Target, the toluene tolerance protein of a Porticoccaceae bacterium: MVKKKIKNLLRAKVIFCCSLAFLITPSLQGAEIKTESFRQNPFESVDKMTEQLLDIIEIYKSDYPDNEDAYFSSLNQLMGDFVDFNFVARRVMGKYHSNISPEQRKDFIDVFRRGLIESYGRGLMAYSNESITIVNRQEVKSLKRIIVKQEIRDSVSTFPLQYLLFKKKTDQTWVIVNVSLNGINLTKTFGSQFQNSMKRYSGDLNKVIQDWL

Starting binder, a 94-residue helical minibinder: SAFDLSDDELEEIISQLFLLLFFFARFMRRARRGGSRRARMIALKLFRLLLRLLFRLVDMRRRRRGSMSDDQLAQEYFDDYNEYEDFEDEYDDD

The two are predicted to dock like this:
């Protein structure tokens, strides 16, 4: 009786595992085989990022801000696929970068990225009635750098948002390396703030990191 | 609406408000640490009001300056990146 019961439990586990593998394999194989073609075009990359950002907002909107940590985690995961945060943070550290240890660089990159995700995520969630369109769509040709211009519209205002994208040598994908809101340049603004904070703390990067958020 | 703001004053207010919103995380963490849902909703309402103020100020600046063409925006960015020190390892120059 016990031996038969154990055999039946073992057979059920094998059938369940095979069923899960069967369901998972087509999805994993499809994801692994396909190069995501939108990554080869800077306008399609921004379109895809925008689509996925709006999907995340829709998922989290009804329970916001109670679900804030999960919302920011989803944004951080998404934005890691589209933004080169190492390059952005390097530009922010500016002249101090070469004199900062690799461990301290990582610590600043982490706090800087978290700050961007939280601020951008709060802004996106607060701006619930927007229409978002690309207004400078064009042929890319042989360009290695390009501006993608979006306009975010509500009932009373239009806000241009510009992404600077660079083309990677290694895989020819396009990634975001800076953002501007009609003259507010992200890396310039935070570069100035970083330099001012470094001066305030007499070059003590640990204090700069602690005070960053 | 701000009366009698110079272009320089408008730029300074925009930059300070943008930075305030970016570092708003401390205010939100304090409201969360207090454990009150009402305090967090008030903080979110304040964030939304400040964000709308920022957008109004940016729109006012745009009306004063006019629109930039895409070519002007691209040139402004690439002038900013003329100091490219490390990106050649990962990105091509044109």
């Amino acid at each position: 009786m016990v031996k038969k019961k154990i055999k039946n439990l073992l057979r059920a586990k094998v059938i369940f595992c095979c069923s899960l593998a069967f369901l998972i394999t087509p999805s994993l194989q499809g994801a692994e085989i396909k190069t995501e073609s939108f990554r080869q075009n800077p306008f399609e990359s921004v379109d895809k990022m925008t689509e996925q950002l709006l999907d995340i907002i829709e998922i989290y909107k009804s329970d916001y801000p109670d679900n804030e940590d999960a919302y920011f985690s989803s944004l951080n995961q998404l934005m890691g696929d589209f933004v080169d945060f190492n390059f952005v943070a390097r530009r922010v550290m500016g002249k101090y970068h070469s004199n900062i240890s690799p461990e301290q660089r990582k610590d600043f990159i982490d706090v800087f990225r978290r700050g961007l995700i939280e601020s951008y995520g709060r802004g996106l969630m607060a701006y619930s009635n927007e229409s978002i369109t690309i207004v400078n769509r064009q042929e890319v040709k042989s360009l290695k750098r390009i501006i993608v211009k979006q306009e975010i519209r509500d009932s009373v205002s239009t806000f241009p948002l510009q992404y600077l994208l660079f083309k990677k040598k290694t895989d020819q994908t396009w990634v975001i390396v800076n953002v501007s809101l009609n003259g507010i340049n992200l890396t310039k603004t935070f570069g100035s703030q970083f330099q001012n904070s470094m001066k305030r703390y007499s070059g003590d990067l640990n204090k700069v990191i602690q005070d960053w958020l | 609406s701000a009366f009698d703001l110079s272009d320089d004053e408008l730029e300074e207010i925009i930059s300070q408000l943008f930075l305030l919103l970016f570092f708003f995380a401390r205010f939100m963490r304090r409201a969360r640490r207090g454990g009150s849902r009402r305090a967090r909703m008030i903080a979110l309402k304040l964030f939304r009001l400040l964000l709308r103020l920022l957008f109004r100020l940016v729109d006012m600046r745009r009306r004063r300056r006019g629109s930039m063409s895409d070519d002007q925006l691209a040139q402004e960015y690439f002038d900013d990146y003329n100091e490219y020190e490390d990106f050649e390892d990962e990105y091509d120059d044109d």

The site is broad. The binder's first helix lies against target Phe190, Trp212 and Glu118, its second runs from target Pro65 past Gly123 to Phe159, and its third crosses the target strands bearing Ile147, Leu164 and Asn178. All structures and outcomes here come from computer prediction, and real binding may differ. Each trial edits the baseline, the best binder so far, and is compared with it.

What consequence does Asp70Tyr/Tyr77Thr have for binding?

Result: Predicted binding is essentially unchanged, and the baseline stays. Binder position 70, in the third helix, goes from grazing target Asn136 and Lys149 to having no steady partner. Nearby, binder Tyr77 rests on target Ile147, Gln162 and Ser180, whereas the smaller threonine meets only Leu164. The ring seems dispensable in this pose, although the paired edits could mask each other.

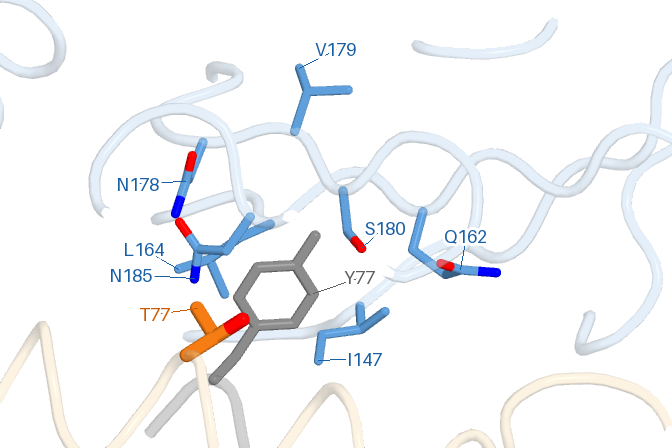
Tyr77Thr near target Ile147, Gln162, Leu164 and Ser180, with the old side chain gray, the new one orange and target residues blue. Throughout, dashed lines are the polar contacts of just the one model drawn; some don't hold up in repeat predictions, and the text doesn't count them.

Does Tyr91Phe give the target a stronger partner than the baseline?

Result: Yes, a far stronger one in the prediction, and it becomes the baseline. Binder Tyr91, at the end of the third helix, hydrogen-bonds to target Asp84 and sits against Phe87, Phe166 and their neighbors. Phenylalanine lacks the hydroxyl and keeps no steady contact. The pose shifts, bringing binder Asp59 and Arg62 onto target Thr158, so the benefit probably comes from the new placement as a whole.

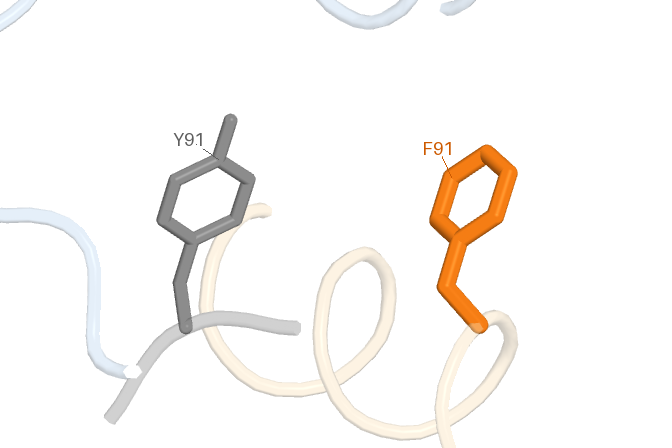
Tyr91Phe, with the old binder laid onto the new pose and no target residue near enough to draw.

Should I worry about what Met68Pro does to binding?

Result: Yes, binding is predicted to worsen greatly, and the edit is dropped. Binder Met68, in the loop between the second and third helices, lies against target Asn182 and hydrogen-bonds to it through its backbone. Proline only brushes Asn182 and Gly183. Its rigid backbone, which has no amide hydrogen, may suit this spot poorly. The pose also shifts, and binder Asp59 loses its hold on the target.

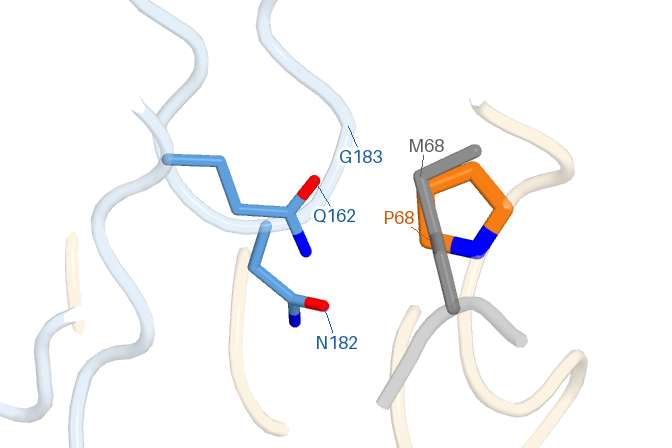
Met68Pro near target Gln162, Asn182 and Gly183.

What is the binding outcome of Asp59Ala?

Result: A predicted reduction, so the baseline stays. Binder Asp59, in the second helix, touches target Ser157 and hydrogen-bonds to the backbone of Thr158. Alanine's methyl group cannot make that bond and finds no lasting contact. Binder Arg62 also leaves target Thr158, suggesting that the aspartate helps seat this end of the helix.

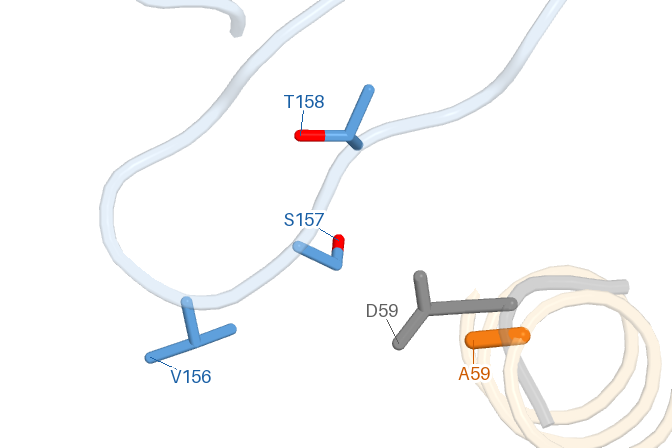
Asp59Ala near target Val156, Ser157 and Thr158.

Briefly, what does Leu51Phe/Asp79Glu do to binding?

Result: It improves predicted binding, and both edits are carried forward. Binder position 51, in the second helix, covers target Gly123 before and after. Glycine has no side chain, so it may leave room that a broad ring fills well. In the third helix, binder Asp79 grazes target Arg91, while the glutamate has no steady partner in this model. Neither edit is tested alone, so the credit cannot be divided.

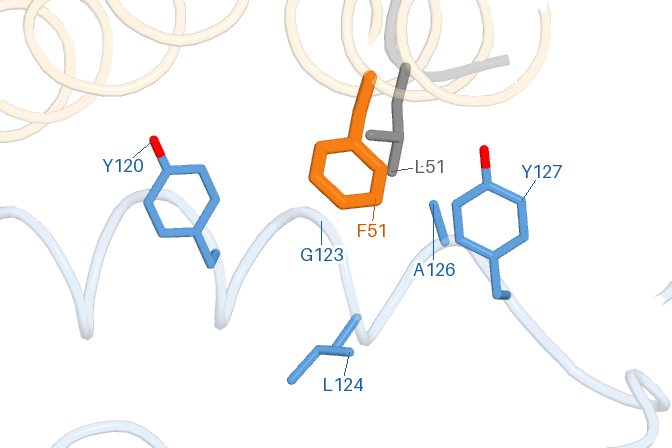
Leu51Phe near target Tyr120, Gly123, Leu124 and Tyr127.

What consequence does Glu88Met have for binding?

Result: Binding is expected to become much weaker, and the edit is dropped. Binder Glu88, late in the third helix, lies against target Lys168 and Lys169 and hydrogen-bonds to the backbone of Lys169. The uncharged methionine merely skims target Asn86, and the pose shifts. Losing an acidic tether beside the lysines may be what unsettles this baseline.

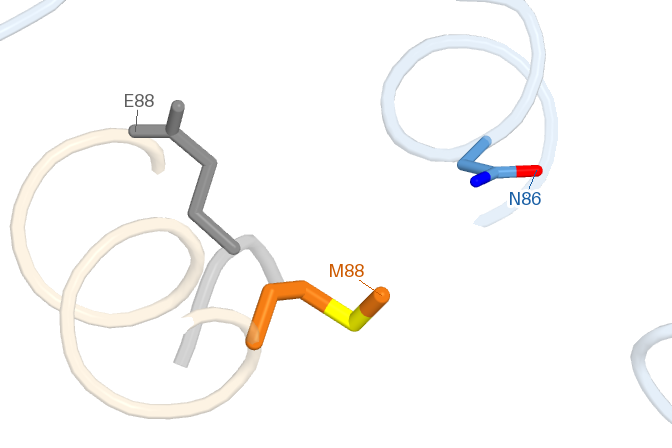
Glu88Met near target Asn86, with the old binder laid onto the new pose.

Does Asp59Ala give the target a stronger partner than the current baseline?

Result: No, a much weaker one by prediction, and the aspartate stays. Alanine again gives up the contact with target Ser157 and the hydrogen bond to the Thr158 backbone. A loss on two different baselines supports reading binder Asp59 as an anchor.

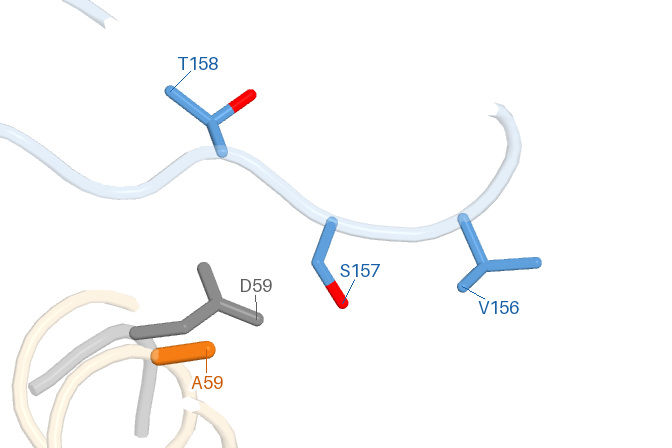
Asp59Ala beside target Val156, Ser157 and Thr158.

Should I worry about what Phe18Leu/Tyr77Phe does to binding?

Result: No, the pair is predicted to enhance it and joins the baseline. In the first helix, binder Phe18 touches target Leu181, Leu186 and Phe190, while the smaller leucine settles on Thr189. At binder position 77, phenylalanine keeps the packing against target Ile147, Leu164, Asn178 and Ser180 but gives up tyrosine's hydrogen bonds to Ser180 and Asn185. Those bonds appear unnecessary. The contacts do not explain the gain or show which edit supplies it.

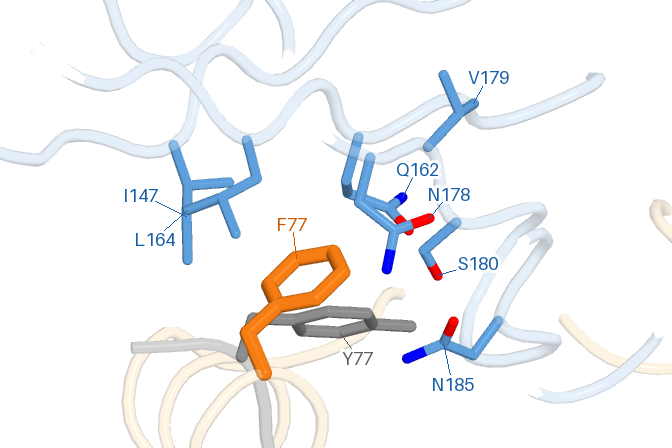
Tyr77Phe near target Ile147, Leu164, Asn178, Ser180 and Asn185.

What is the binding outcome of Ser15Glu/Glu88Met?

Result: No meaningful shift is predicted, and the baseline stays. In the first helix, binder Ser15 only brushes target Ile184 and Thr189, whereas the longer glutamate rests on Thr189. Binder Met88 loses the hydrogen bond to target Lys169 but this time stays against Lys168 and Lys169. The need for Glu88 therefore seems to depend on context, either the newer baseline or the accompanying edit.

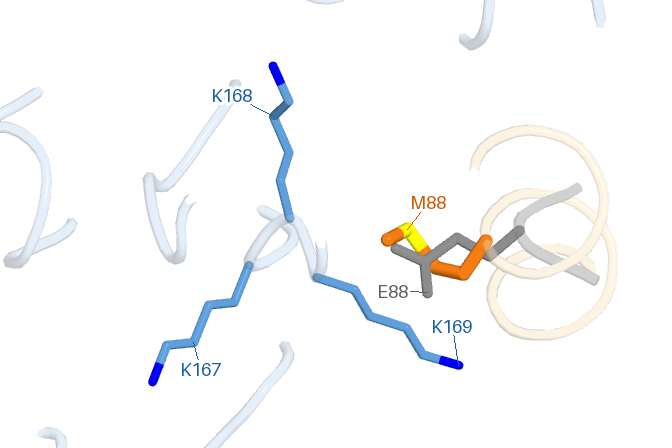
Glu88Met near target Lys167, Lys168 and Lys169.

Briefly, what does Asp59Ala/Glu76Ser do to binding?

Result: It severely impairs predicted binding, and both edits are dropped. The baseline's Asp59 holds target Ser157 and Thr158, and its Glu76, in the third helix, hydrogen-bonds to target Asn185. The variant cannot be placed on the target with confidence, so its contacts are unknown. Asp59Ala is already costly alone, which leaves the serine's share uncertain.

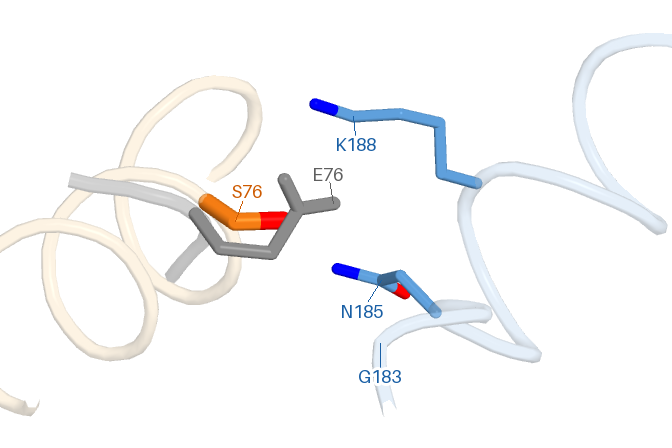
Glu76Ser near target Gly183, Asn185 and Lys188.

What consequence does Phe77Gln have for binding?

Result: Predicted binding becomes weaker, so phenylalanine stays. Binder Gln77 still touches target Ile147 and Leu164 and adds a hydrogen bond to Asn178, but loses Ser180. The binder's backbone bonds to target Asn182 and Asn185, from Gly66, Met68 and Glu76, also disappear. A ring may support this region better than a flexible polar chain, though the earlier threonine variant suggests it is not required in every pose.

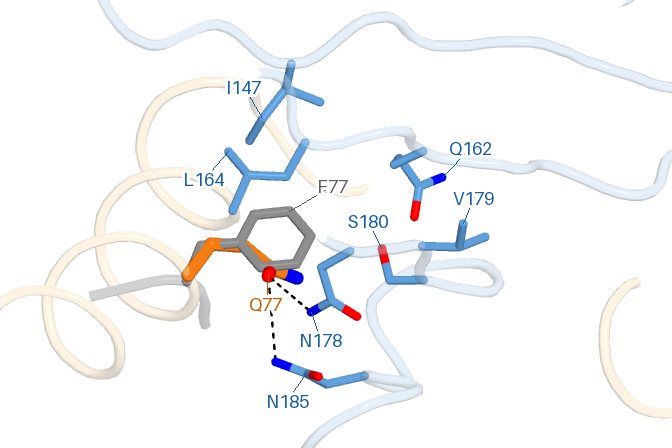
Phe77Gln near target Ile147, Leu164, Asn178 and Ser180.

Does Arg62Phe/Asp94Asn give the target a stronger partner than the baseline?

Result: No, an equivalent one in the model, and the baseline stays. At binder position 62, late in the second helix, phenylalanine lies on target Thr158 and Pro160 just as arginine does, so packing seems to matter more there than charge. The binder's terminal residue, 94, has no steady contact in either form.

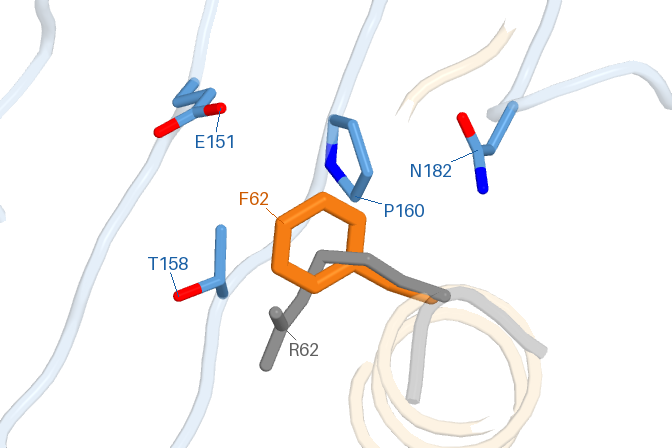
Arg62Phe near target Glu151, Thr158 and Pro160.

Should I worry about what Ser67Pro does to binding?

Result: No, it is predicted to leave binding about where it is, and it is not kept. Binder Ser67, in the loop, grazes target Glu151 and Asn182, and proline grazes only Asn182. Binder Met68 loses its backbone bond to target Asn182 without evident cost, so that bond alone probably does not explain the Met68Pro outcome. Proline may simply fit better at the less engaged position.

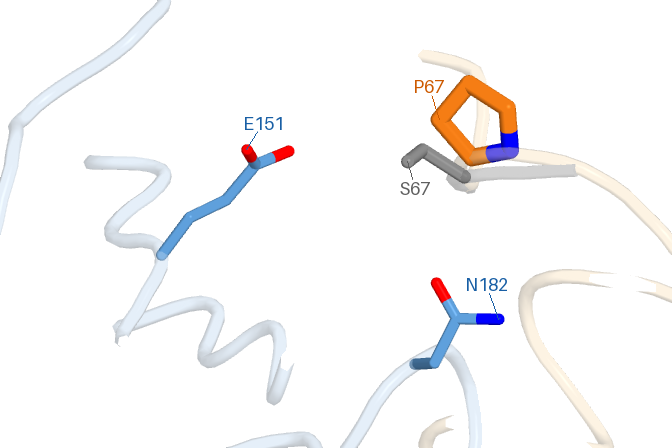
Ser67Pro near target Glu151 and Asn182.

What is the binding outcome of Val58Tyr/Arg62Lys?

Result: A large predicted reduction, and both edits are dropped. In the second helix, binder Val58 nestles against target Phe159 and Leu181, and binder Arg62 covers target Thr158 and Pro160. The variant yields no trustworthy bound arrangement. Tyrosine may be too bulky for valine's place, but a contribution from lysine cannot be excluded.

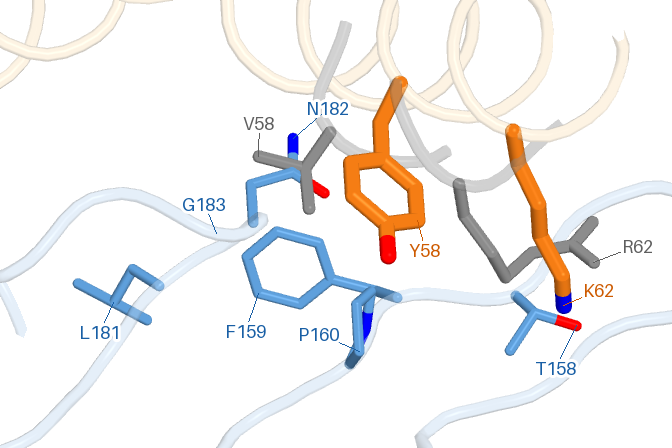
Val58Tyr/Arg62Lys near target Thr158, Phe159, Pro160 and Leu181.

Briefly, what does Arg62Phe alone do to binding?

Result: It has no appreciable predicted effect, and the baseline stays. The ring again takes over arginine's packing on target Thr158 and Pro160. This matches Arg62Phe/Asp94Asn, suggesting that neither edit of that pair is hiding an effect of the other.

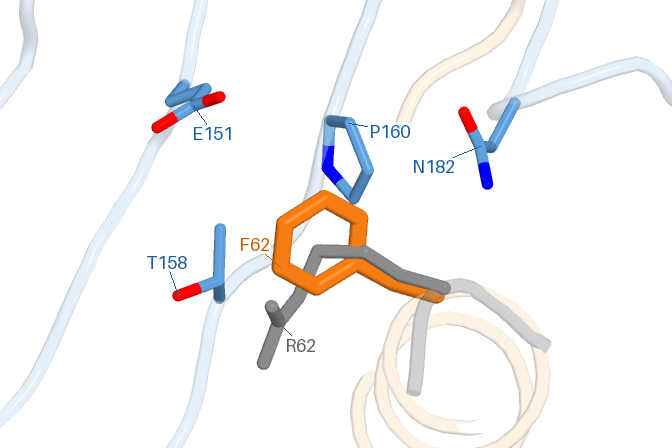
Arg62Phe beside target Thr158, Pro160 and Asn182.

The best design overall carries Phe18Leu/Leu51Phe/Tyr77Phe/Asp79Glu/Tyr91Phe. It has a confidently modelled interface and is predicted to bind far better than the starting binder.

Final sequence: SAFDLSDDELEEIISQLLLLLFFFARFMRRARRGGSRRARMIALKLFRLLFRLLFRLVDMRRRRRGSMSDDQLAQEFFEDYNEYEDFEDEFDDD

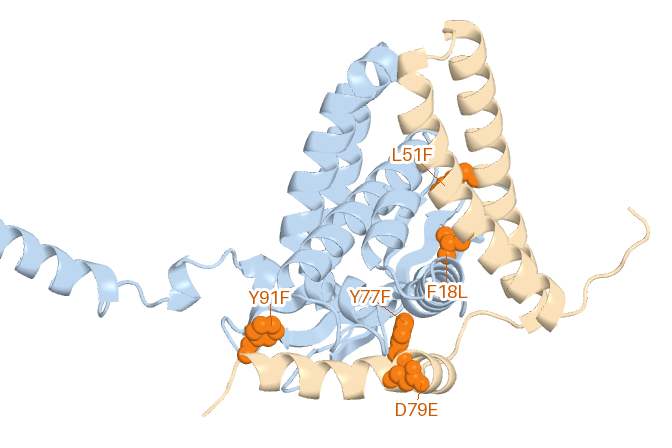
The whole final complex, with the target pale blue, the binder pale orange and side chains that differ from the start shown as orange spheres.

What does this target want from a binder?

The predictions favor nonpolar packing along the helices, held by polar anchors. In the final model, binder Leu19, Phe22 and Phe23 cover the patch around target Phe190 and Trp212, binder Phe51 and Phe55 meet target Tyr127, and the compact binder Val58 fits against target Phe159 and Leu181. The binder's acidic third helix pairs with target Arg90, Arg91 and Lys169, including a salt bridge from binder Glu79 to target Arg91.

The best-supported choices in the binder are aspartate at 59, bonded to the target's Thr158 backbone, and phenylalanine rather than tyrosine at 91, apparently for the pose it allows. Phenylalanine is preferred to glutamine at 77. Leu18, Phe51 and Glu79 are favored only as members of pairs, while position 62 accepts either arginine or phenylalanine.

The predictions argue against alanine at binder position 59, proline at 68 and the Val58Tyr/Arg62Lys combination, and they suggest caution in replacing binder Glu88.